Fitting a nanobody to a fungal cyanovirin-N domain

The surface covered by this nanobody was a patch of strands and adjoining loops on a cyanovirin-N domain-containing protein from Colletotrichum. It offered an exposed aromatic ring, accessible backbone and scattered charges. All structures and binding effects here were estimated by modeling, and none was tested experimentally.

The target sequence: MRMQISLSLVAAAAVQLVAAGDFSKTCNSMSYFSTTLSAKCTNTDYEPYDEDTDIDLTRCLANVGGQVVCRPGSPSFKFCDCGLAGDKKTLNCRCTDSTGTKKASSLNLDTCLSNSNGSLRC

The starting nanobody: QVQLVESGGGLVQAGGSLRLSCAASGRTSSLYFMGWFRQAPGKERESVAAIELSNDRIHYADSVKGRFTISRDNSKNTVYLQMNSLKPEDTAVYYCAAKTDDYYYPISGLDYWGQGTQVTVSS

Structure prediction before any mutation:
């Protein structure tokens, strides 16, 4: 427990403690078309209200070997046919890998998108 | 249970305009979404424009924003695509498609498709 905990905790804690994104907690009316996600997201600048917002996921996502992943630092979201799942936050995609093969993958957009005071951001 | 029929395609010079119509028949009260998709020779089918039938939210692909306008009539059984400032790159078969649930699936997962209408834009 003592020494092994130290190694495991350091590795785990560095990677994913922040549920960054979680846009679905303060957004509703999600829809998806082509490469754009649209929603109504809460803005709290004065009195809370829902604001129309959209985000072009080509700024946020990458096709890595046929897998859709969140990569806003180096996006490459090409050759994917995607749709929004029934939970309105999971993106189901068929993306083409480097050999020309289409592969199915899914991405929970709560791991990638956030509501920045009424605006979708990655 | 739903049939989609496109019309309005044809040959037009660059810079010109066309208006496509998609008439839906059958059990149309269950439709959530109607849209336009296109396929050029040698390319994969791509999204063009769509309208959510419950709230009239409209979507466009970036390549057509500002040039194309999707609309529907008050009966909600016919959807139109007004295509202005047409370019040779817009040459494609245009398909109307529709879906009965509020989910957006890949293009291959749309429930109903029309037969398509050819649009050819000459330079």
């Amino acid at each position: 427990m003592r020494m092994q905990i130290s190694l495991s905790l350091v590795a785990a804690a560095a990677v994913q403690l922040v549920a960054a994104g979680d846009f679905s907690k303060t957004c509703n009316s999600m829809s998806y078309f082509s490469t754009t996600l649209s929603a109504k997201c809460t803005n709290t600048d004065y009195e809370p209200y829902d604001e129309d917002t959209d985000i072009d996921l080509t700024r946020c996502l990458a096709n890595v070997g046929g897998q859709v992943v969140c990569r806003p630092g180096s996006p490459s979201f090409k050759f994917c046919d995607c749709g929004l799942a029934g939970d309105k936050k999971t993106l189901n995609c068929r993306c083409t890998d480097s050999t020309g093969t289409k592969k199915a993958s899914s991405l929970n957009l709560d791991t990638c998108l956030s509501n920045s005071n009424g605006s979708l951001r990655c | 249970q739903v049939q989609l029929v496109e019309s309005g395609g044809g040959l037009v010079q660059a810079g010109g305009s066309l208006r496509l119509s998609c008439a839906a028949s059958g059990r149309t009260s269950s439709l959530y979404f109607m849209g336009w998709f296109r396929q050029a020779p040698g390319k994969e089918r791509e999204s063009v424009a769509a309208i959510e039938l419950s709230n009239d939210r409209i979507h466009y692909a970036d390549s057509v924003k500002g040039r194309f306008t999707i609309s529907r009539d008050n009966s909600k059984n016919t959807v139109y695509l007004q295509m202005n400032s047409l370019k040779p790159e817009d040459t494609a078969v245009y398909y109307c498609a529709a879906k009965t649930d509020d989910y957006y699936y890949p293009i291959s997962g749309l429930d109903y498709w029309g037969q398509g209408t050819q649009v050819t834009v000459s330079s």

Numbering runs sequentially along each chain, not by an antibody scheme. At the start, the binder's framework, CDR1 and CDR2 surrounded target Phe33, while CDR3 lay along the stretch from target Asp81 to Lys88. Every replacement was made in the binder, on the best design so far, the incumbent.

1. With Phe33→Ile in CDR1, Arg57→Phe in CDR2 and Tyr105→Gln in CDR3, the design was predicted to fall far below the incumbent. Binder Phe33 had packed against the target's own Phe33, Arg57 had hydrogen-bonded to target Ser31 and the Ser29 backbone, and Tyr105 had only grazed the surface. A phenylalanine side chain cannot make those bonds, but no reliable pose emerged to show what mattered.

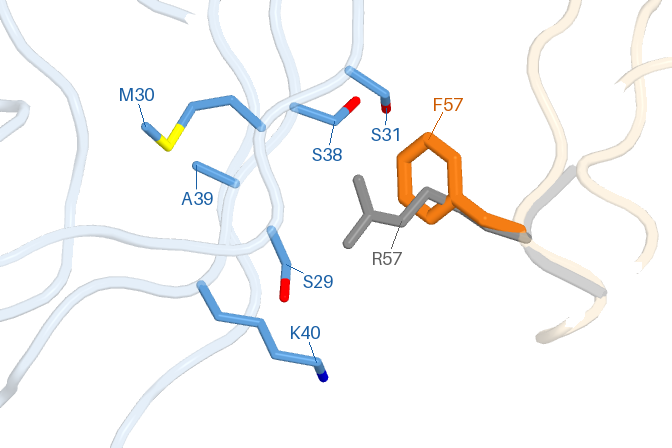
Arg57→Phe near target Ser29 and Ser31, overlaid on the earlier pose, with the old side chain gray, the new one orange and target residues blue. Each close-up shows one of several predicted models, with close polar atoms joined by dashes; only those that persist from model to model count as bonds in the text.

2. In silico, affinity declined with Tyr103→Pro, Tyr105→Gly and Ile107→Phe, all in CDR3. Tyr103 had rested on target Gly86 and Lys88, and the Ile107 backbone had bonded to target Asp81. The variant could not be placed confidently; proline and glycine may have disturbed the loop's shape.

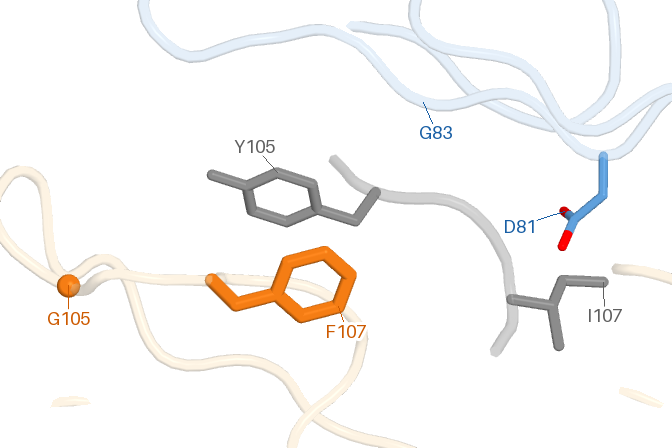
Ile107→Phe and Tyr105→Gly beside target Asp81 and Gly83, overlaid on the earlier pose.

3. Predicted binding after Ala50→Leu in CDR2, with Tyr104→Asp and Ile107→Val in CDR3, was greatly reduced. Little Ala50 had touched target Phe33, and Tyr104 had paired its backbone with that of target Leu84. Crowding the ring or burying a charge could have been costly, though the uncertain pose left this open.

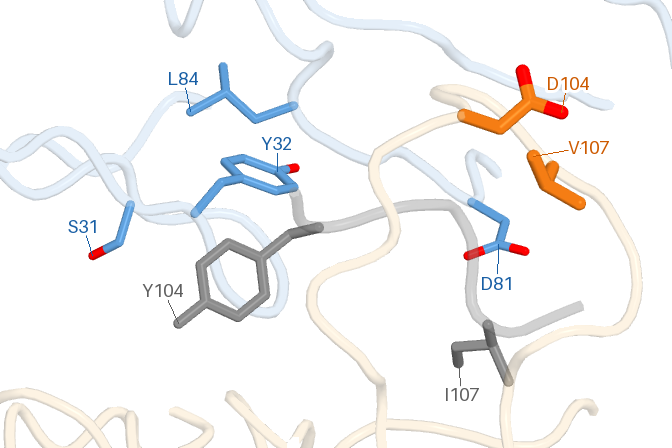
Tyr104→Asp and Ile107→Val with target Tyr32, Asp81 and Leu84, overlaid on the earlier pose.

4. The computed verdict on Tyr104→Met and Tyr105→Lys was much weaker binding. These neighboring tyrosines had supplied the backbone bond to target Leu84 and a light touch on target Cys82 and Gly83. No dependable pose was found, and the old contacts did not explain so large a loss.

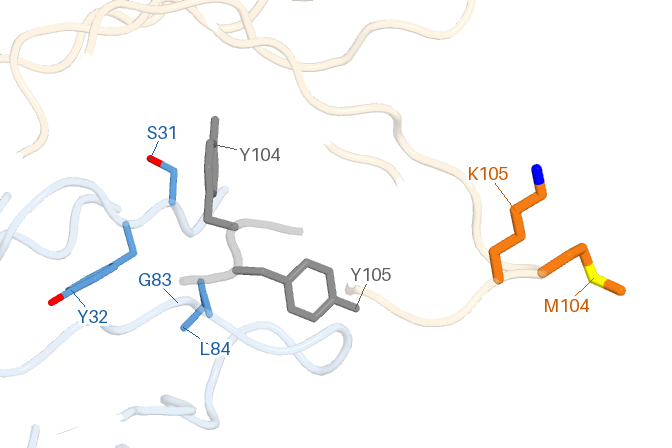
Tyr104→Met and Tyr105→Lys near target Tyr32, Gly83 and Leu84, overlaid on the earlier pose.

5. The set of Ala50→Phe, Asp102→Glu and Pro106→Tyr was predicted to underperform the incumbent badly. In CDR3, Asp102 had formed a salt bridge with target Lys88, and Pro106 had lain over target Asp81 through Gly83. The pose was again unresolved. Both enlargements of Ala50 had now come in losing sets, suggesting, without proving, little room beside target Phe33.

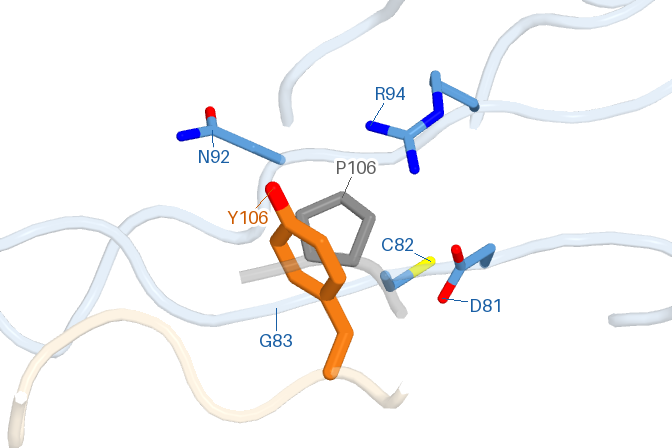
Pro106→Tyr among target Asp81, Cys82, Gly83, Asn92 and Arg94.

6. Modeled affinity improved with Ser54→Asp in CDR2, Tyr104→Met and Pro106→Met, and this design became the incumbent. Met104 kept the backbone bond to target Leu84 and added packing on target Tyr32. Met106 stayed on target Asp81 and Cys82, left Gly83, and reached Asn92, Cys93 and Arg94. Position 54 made no steady contact before or after, and binder Arg57 lost its bond to target Ser31. Flexible, nonpolar methionines plausibly followed the surface better, although no single replacement could take the credit.

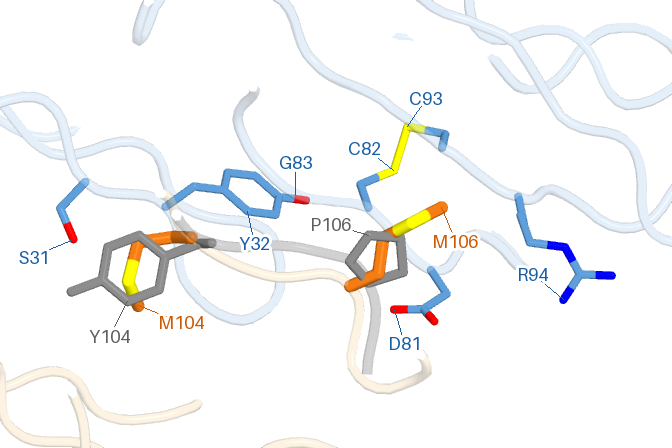
Pro106→Met and Tyr104→Met with target Tyr32, Asp81, Cys82, Cys93 and Arg94.

7. After Met106→Pro and Ile107→Thr, expected binding dropped sharply. Restoring proline removed the long side chain that had reached target Asn92 through Arg94, while threonine put a polar group on the residue whose backbone held target Asp81. Either might have hurt, and no convincing pose remained to separate them.

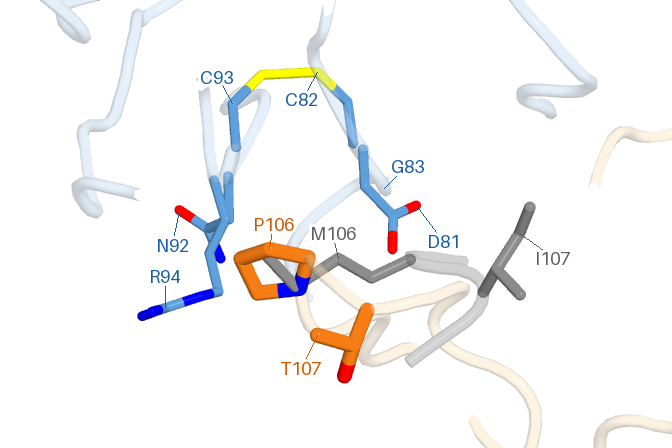
Met106→Pro and Ile107→Thr near target Asp81, Cys82, Asn92 and Arg94.

8. For Arg57→Tyr with Ser108→Trp in CDR3, the prediction was far weaker binding. Ser108 had hydrogen-bonded to target Asp81 through both backbone and side chain; tryptophan instead packed on target Asp81, Arg94 and Lys102. The binder shifted to a different pose, with Tyr57 on target Val64 and Gly65, away from Ser29. The new packing apparently did not repay the lost hydrogen bonds.

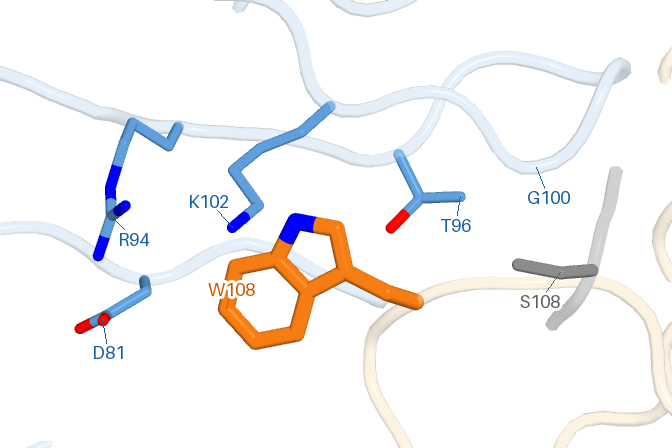
Ser108→Trp with target Asp81, Arg94 and Lys102, the old binder overlaid on the new pose.

9. Carrying Phe33→Ser and Asp102→Leu, the design ranked far behind the incumbent in predicted binding. Serine removed a ring that had met target Phe33, and leucine removed the negative charge near target Lys88, to which the Asp102 backbone had bonded. Both were plausible costs, but the model gave no trustworthy pose.

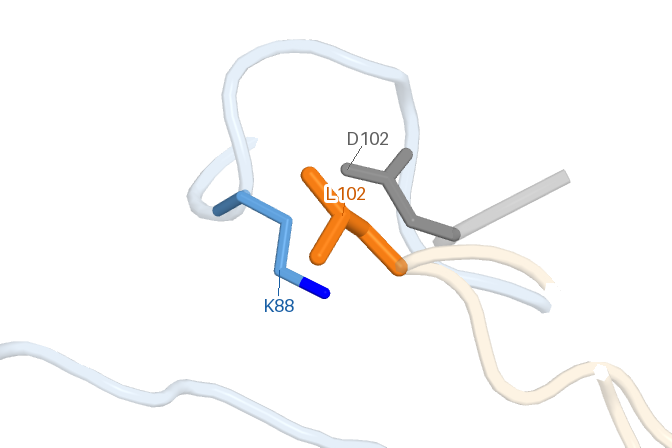
Asp102→Leu beside target Lys88.

10. With Tyr103→Gln and Met104→Ile, computed affinity was about on par with the incumbent, which stayed. Tyr103 had packed on target Ala85, Gly86 and Lys88, and Met104 on target Tyr32. Both new residues only brushed the region around target Leu84, and the backbone bond to it disappeared. These thinner contacts did not explain the tie.

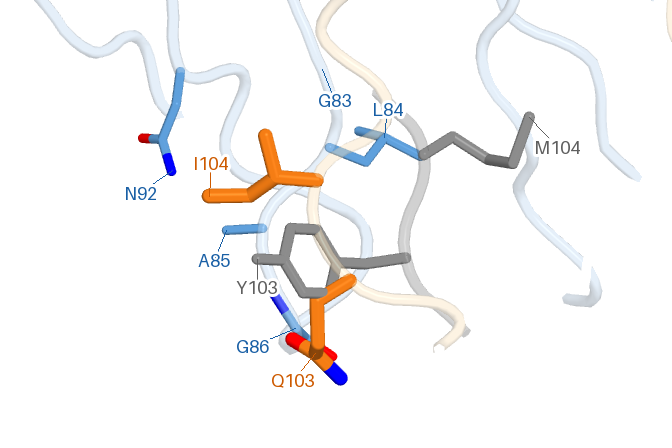
Met104→Ile and Tyr103→Gln along target Gly83 through Gly86, the old binder overlaid on the new pose.

11. Predicted binding after Lys99→Asp and Gly109→Asp, both in CDR3, was improved, and the pair was carried forward. Neither position had made steady contact. Asp109 now formed a salt bridge with target Arg94, Asp99 stayed out of contact, and binder Arg57 regained its bond to target Ser31. A more acidic loop may have suited the nearby basic residues, though neither replacement was tested alone.

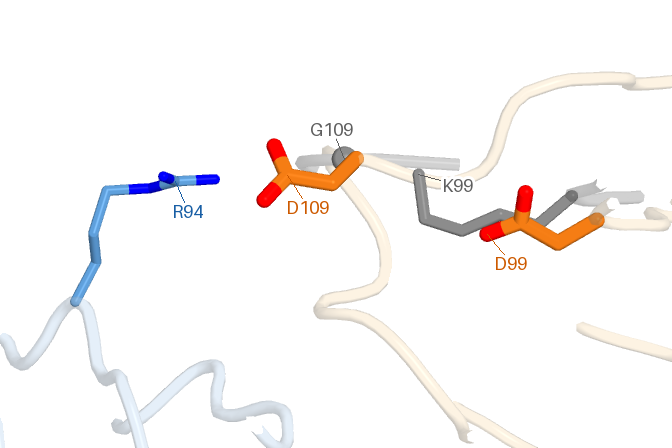
Gly109→Asp and Lys99→Asp with target Arg94.

12. The modeled verdict on Tyr105→Lys alone was much stronger binding, making it the new incumbent. Like tyrosine, lysine barely grazed target Cys82 and Gly83, adding only a touch of Leu84, while binder Arg57 again lost target Ser31. The contacts did not account for the gain. The same lysine had been part of the large loss in design 4, so its value probably depended on its surroundings, which now included Met106 and the added aspartates.

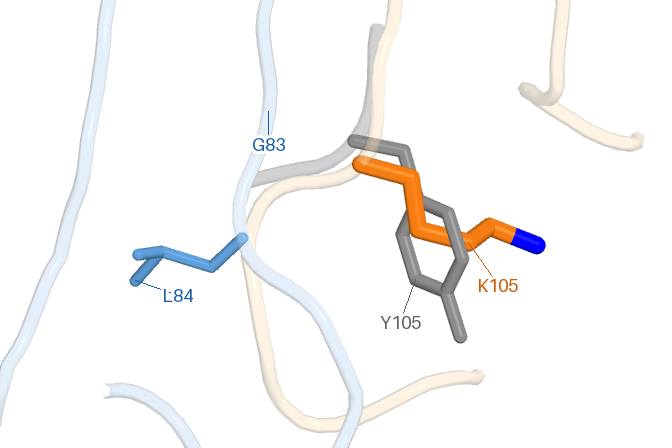
Tyr105→Lys next to target Gly83 and Leu84.

13. The single replacement Arg57→Gly was predicted to underperform the incumbent. Arginine had hydrogen-bonded to the backbone of target Ser29, whereas glycine made no steady contact, and binder Met104 also lost its packing on target Phe33. The long hydrogen-bond donor therefore seemed to help anchor this edge of the interface.

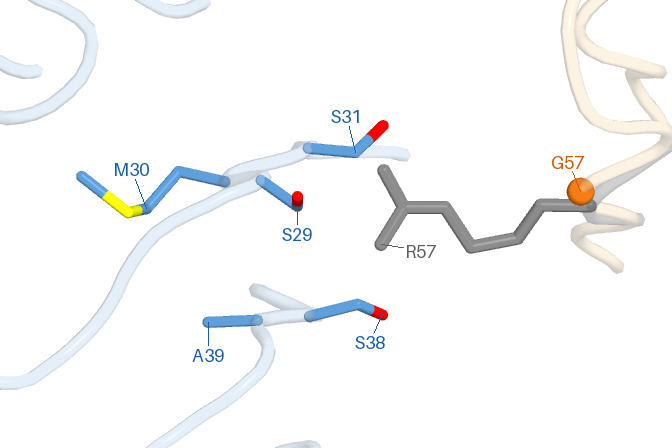
Arg57→Gly near target Ser29, Met30 and Ser31.

14. In silico, Met104→Leu roughly matched the incumbent's affinity and was not kept. Leucine preserved the packing on target Tyr32 and Phe33 and the backbone bond to Leu84. It gave up target Ser31, and binder Asp102 lost its backbone bond to target Lys88. A similarly sized nonpolar side chain apparently served about as well.

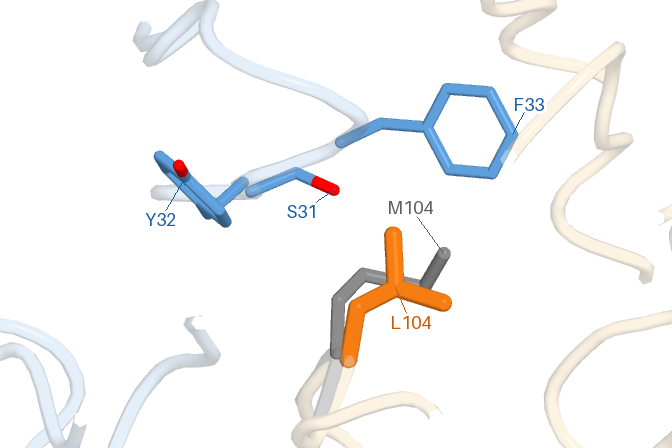
Met104→Leu against target Ser31, Tyr32 and Phe33.

15. Expected binding after Arg57→Pro, Tyr103→Glu and Ile107→Asn was greatly reduced. The set removed the arginine bonded to the target Ser29 backbone, the ring lying on target Leu84 through Gly86 and Lys88, and the nonpolar side chain against target Asp81. With no confident placement, the loss could not be apportioned.

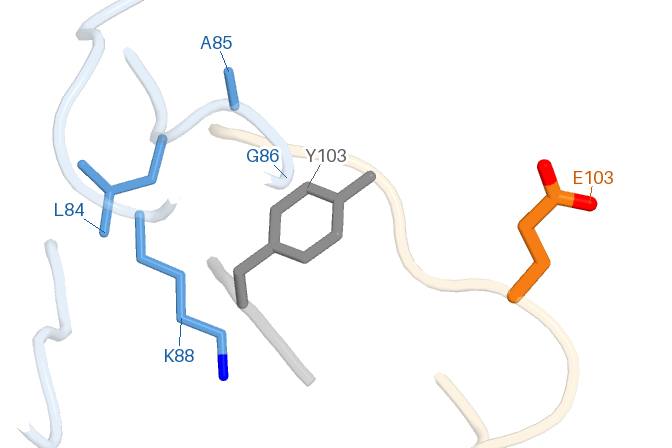
Tyr103→Glu beside target Leu84, Ala85, Gly86 and Lys88, overlaid on the earlier pose.

The best overall was design 12, carrying Ser54→Asp, Lys99→Asp, Tyr104→Met, Tyr105→Lys, Pro106→Met and Gly109→Asp. Its interface was confidently modeled, and it was predicted to bind far better than the start.

Its sequence: QVQLVESGGGLVQAGGSLRLSCAASGRTSSLYFMGWFRQAPGKERESVAAIELDNDRIHYADSVKGRFTISRDNSKNTVYLQMNSLKPEDTAVYYCAADTDDYMKMISDLDYWGQGTQVTVSS

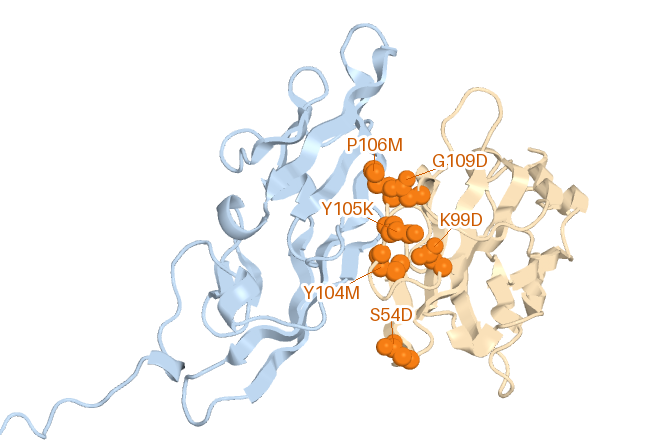
The final complex, with the target pale blue, the binder pale orange and side chains that differ from the start as orange spheres.

So what did this target want? The predictions favored enclosing target Phe33 with binder Phe37, Ser47, His59 and a small Ala50. Beside it, binder Glu52 and His59 hydrogen-bonded to target Ser31, and Arg57 to the Ser29 backbone. Binder Glu44 and Asp102 supplied acids for target Lys102 and Lys88.

In CDR3, they favored methionine or leucine at 104 against target Tyr32 and Phe33, a long nonpolar Met106 reaching toward target Arg94, and Ile107 and a small, polar Ser108 holding target Asp81. Lysine at 105 was favored in the remodeled loop, as were aspartates at 99 and 109 together, although the Asp109 salt bridge did not appear in the final interface.

The clearest thing to avoid was stripping away the Arg57 side chain. Bulk at binder positions 50 or 108, and replacing binder Phe33, Asp102 or Ile107, also accompanied predicted losses, but only in combinations, so those warnings remained less certain.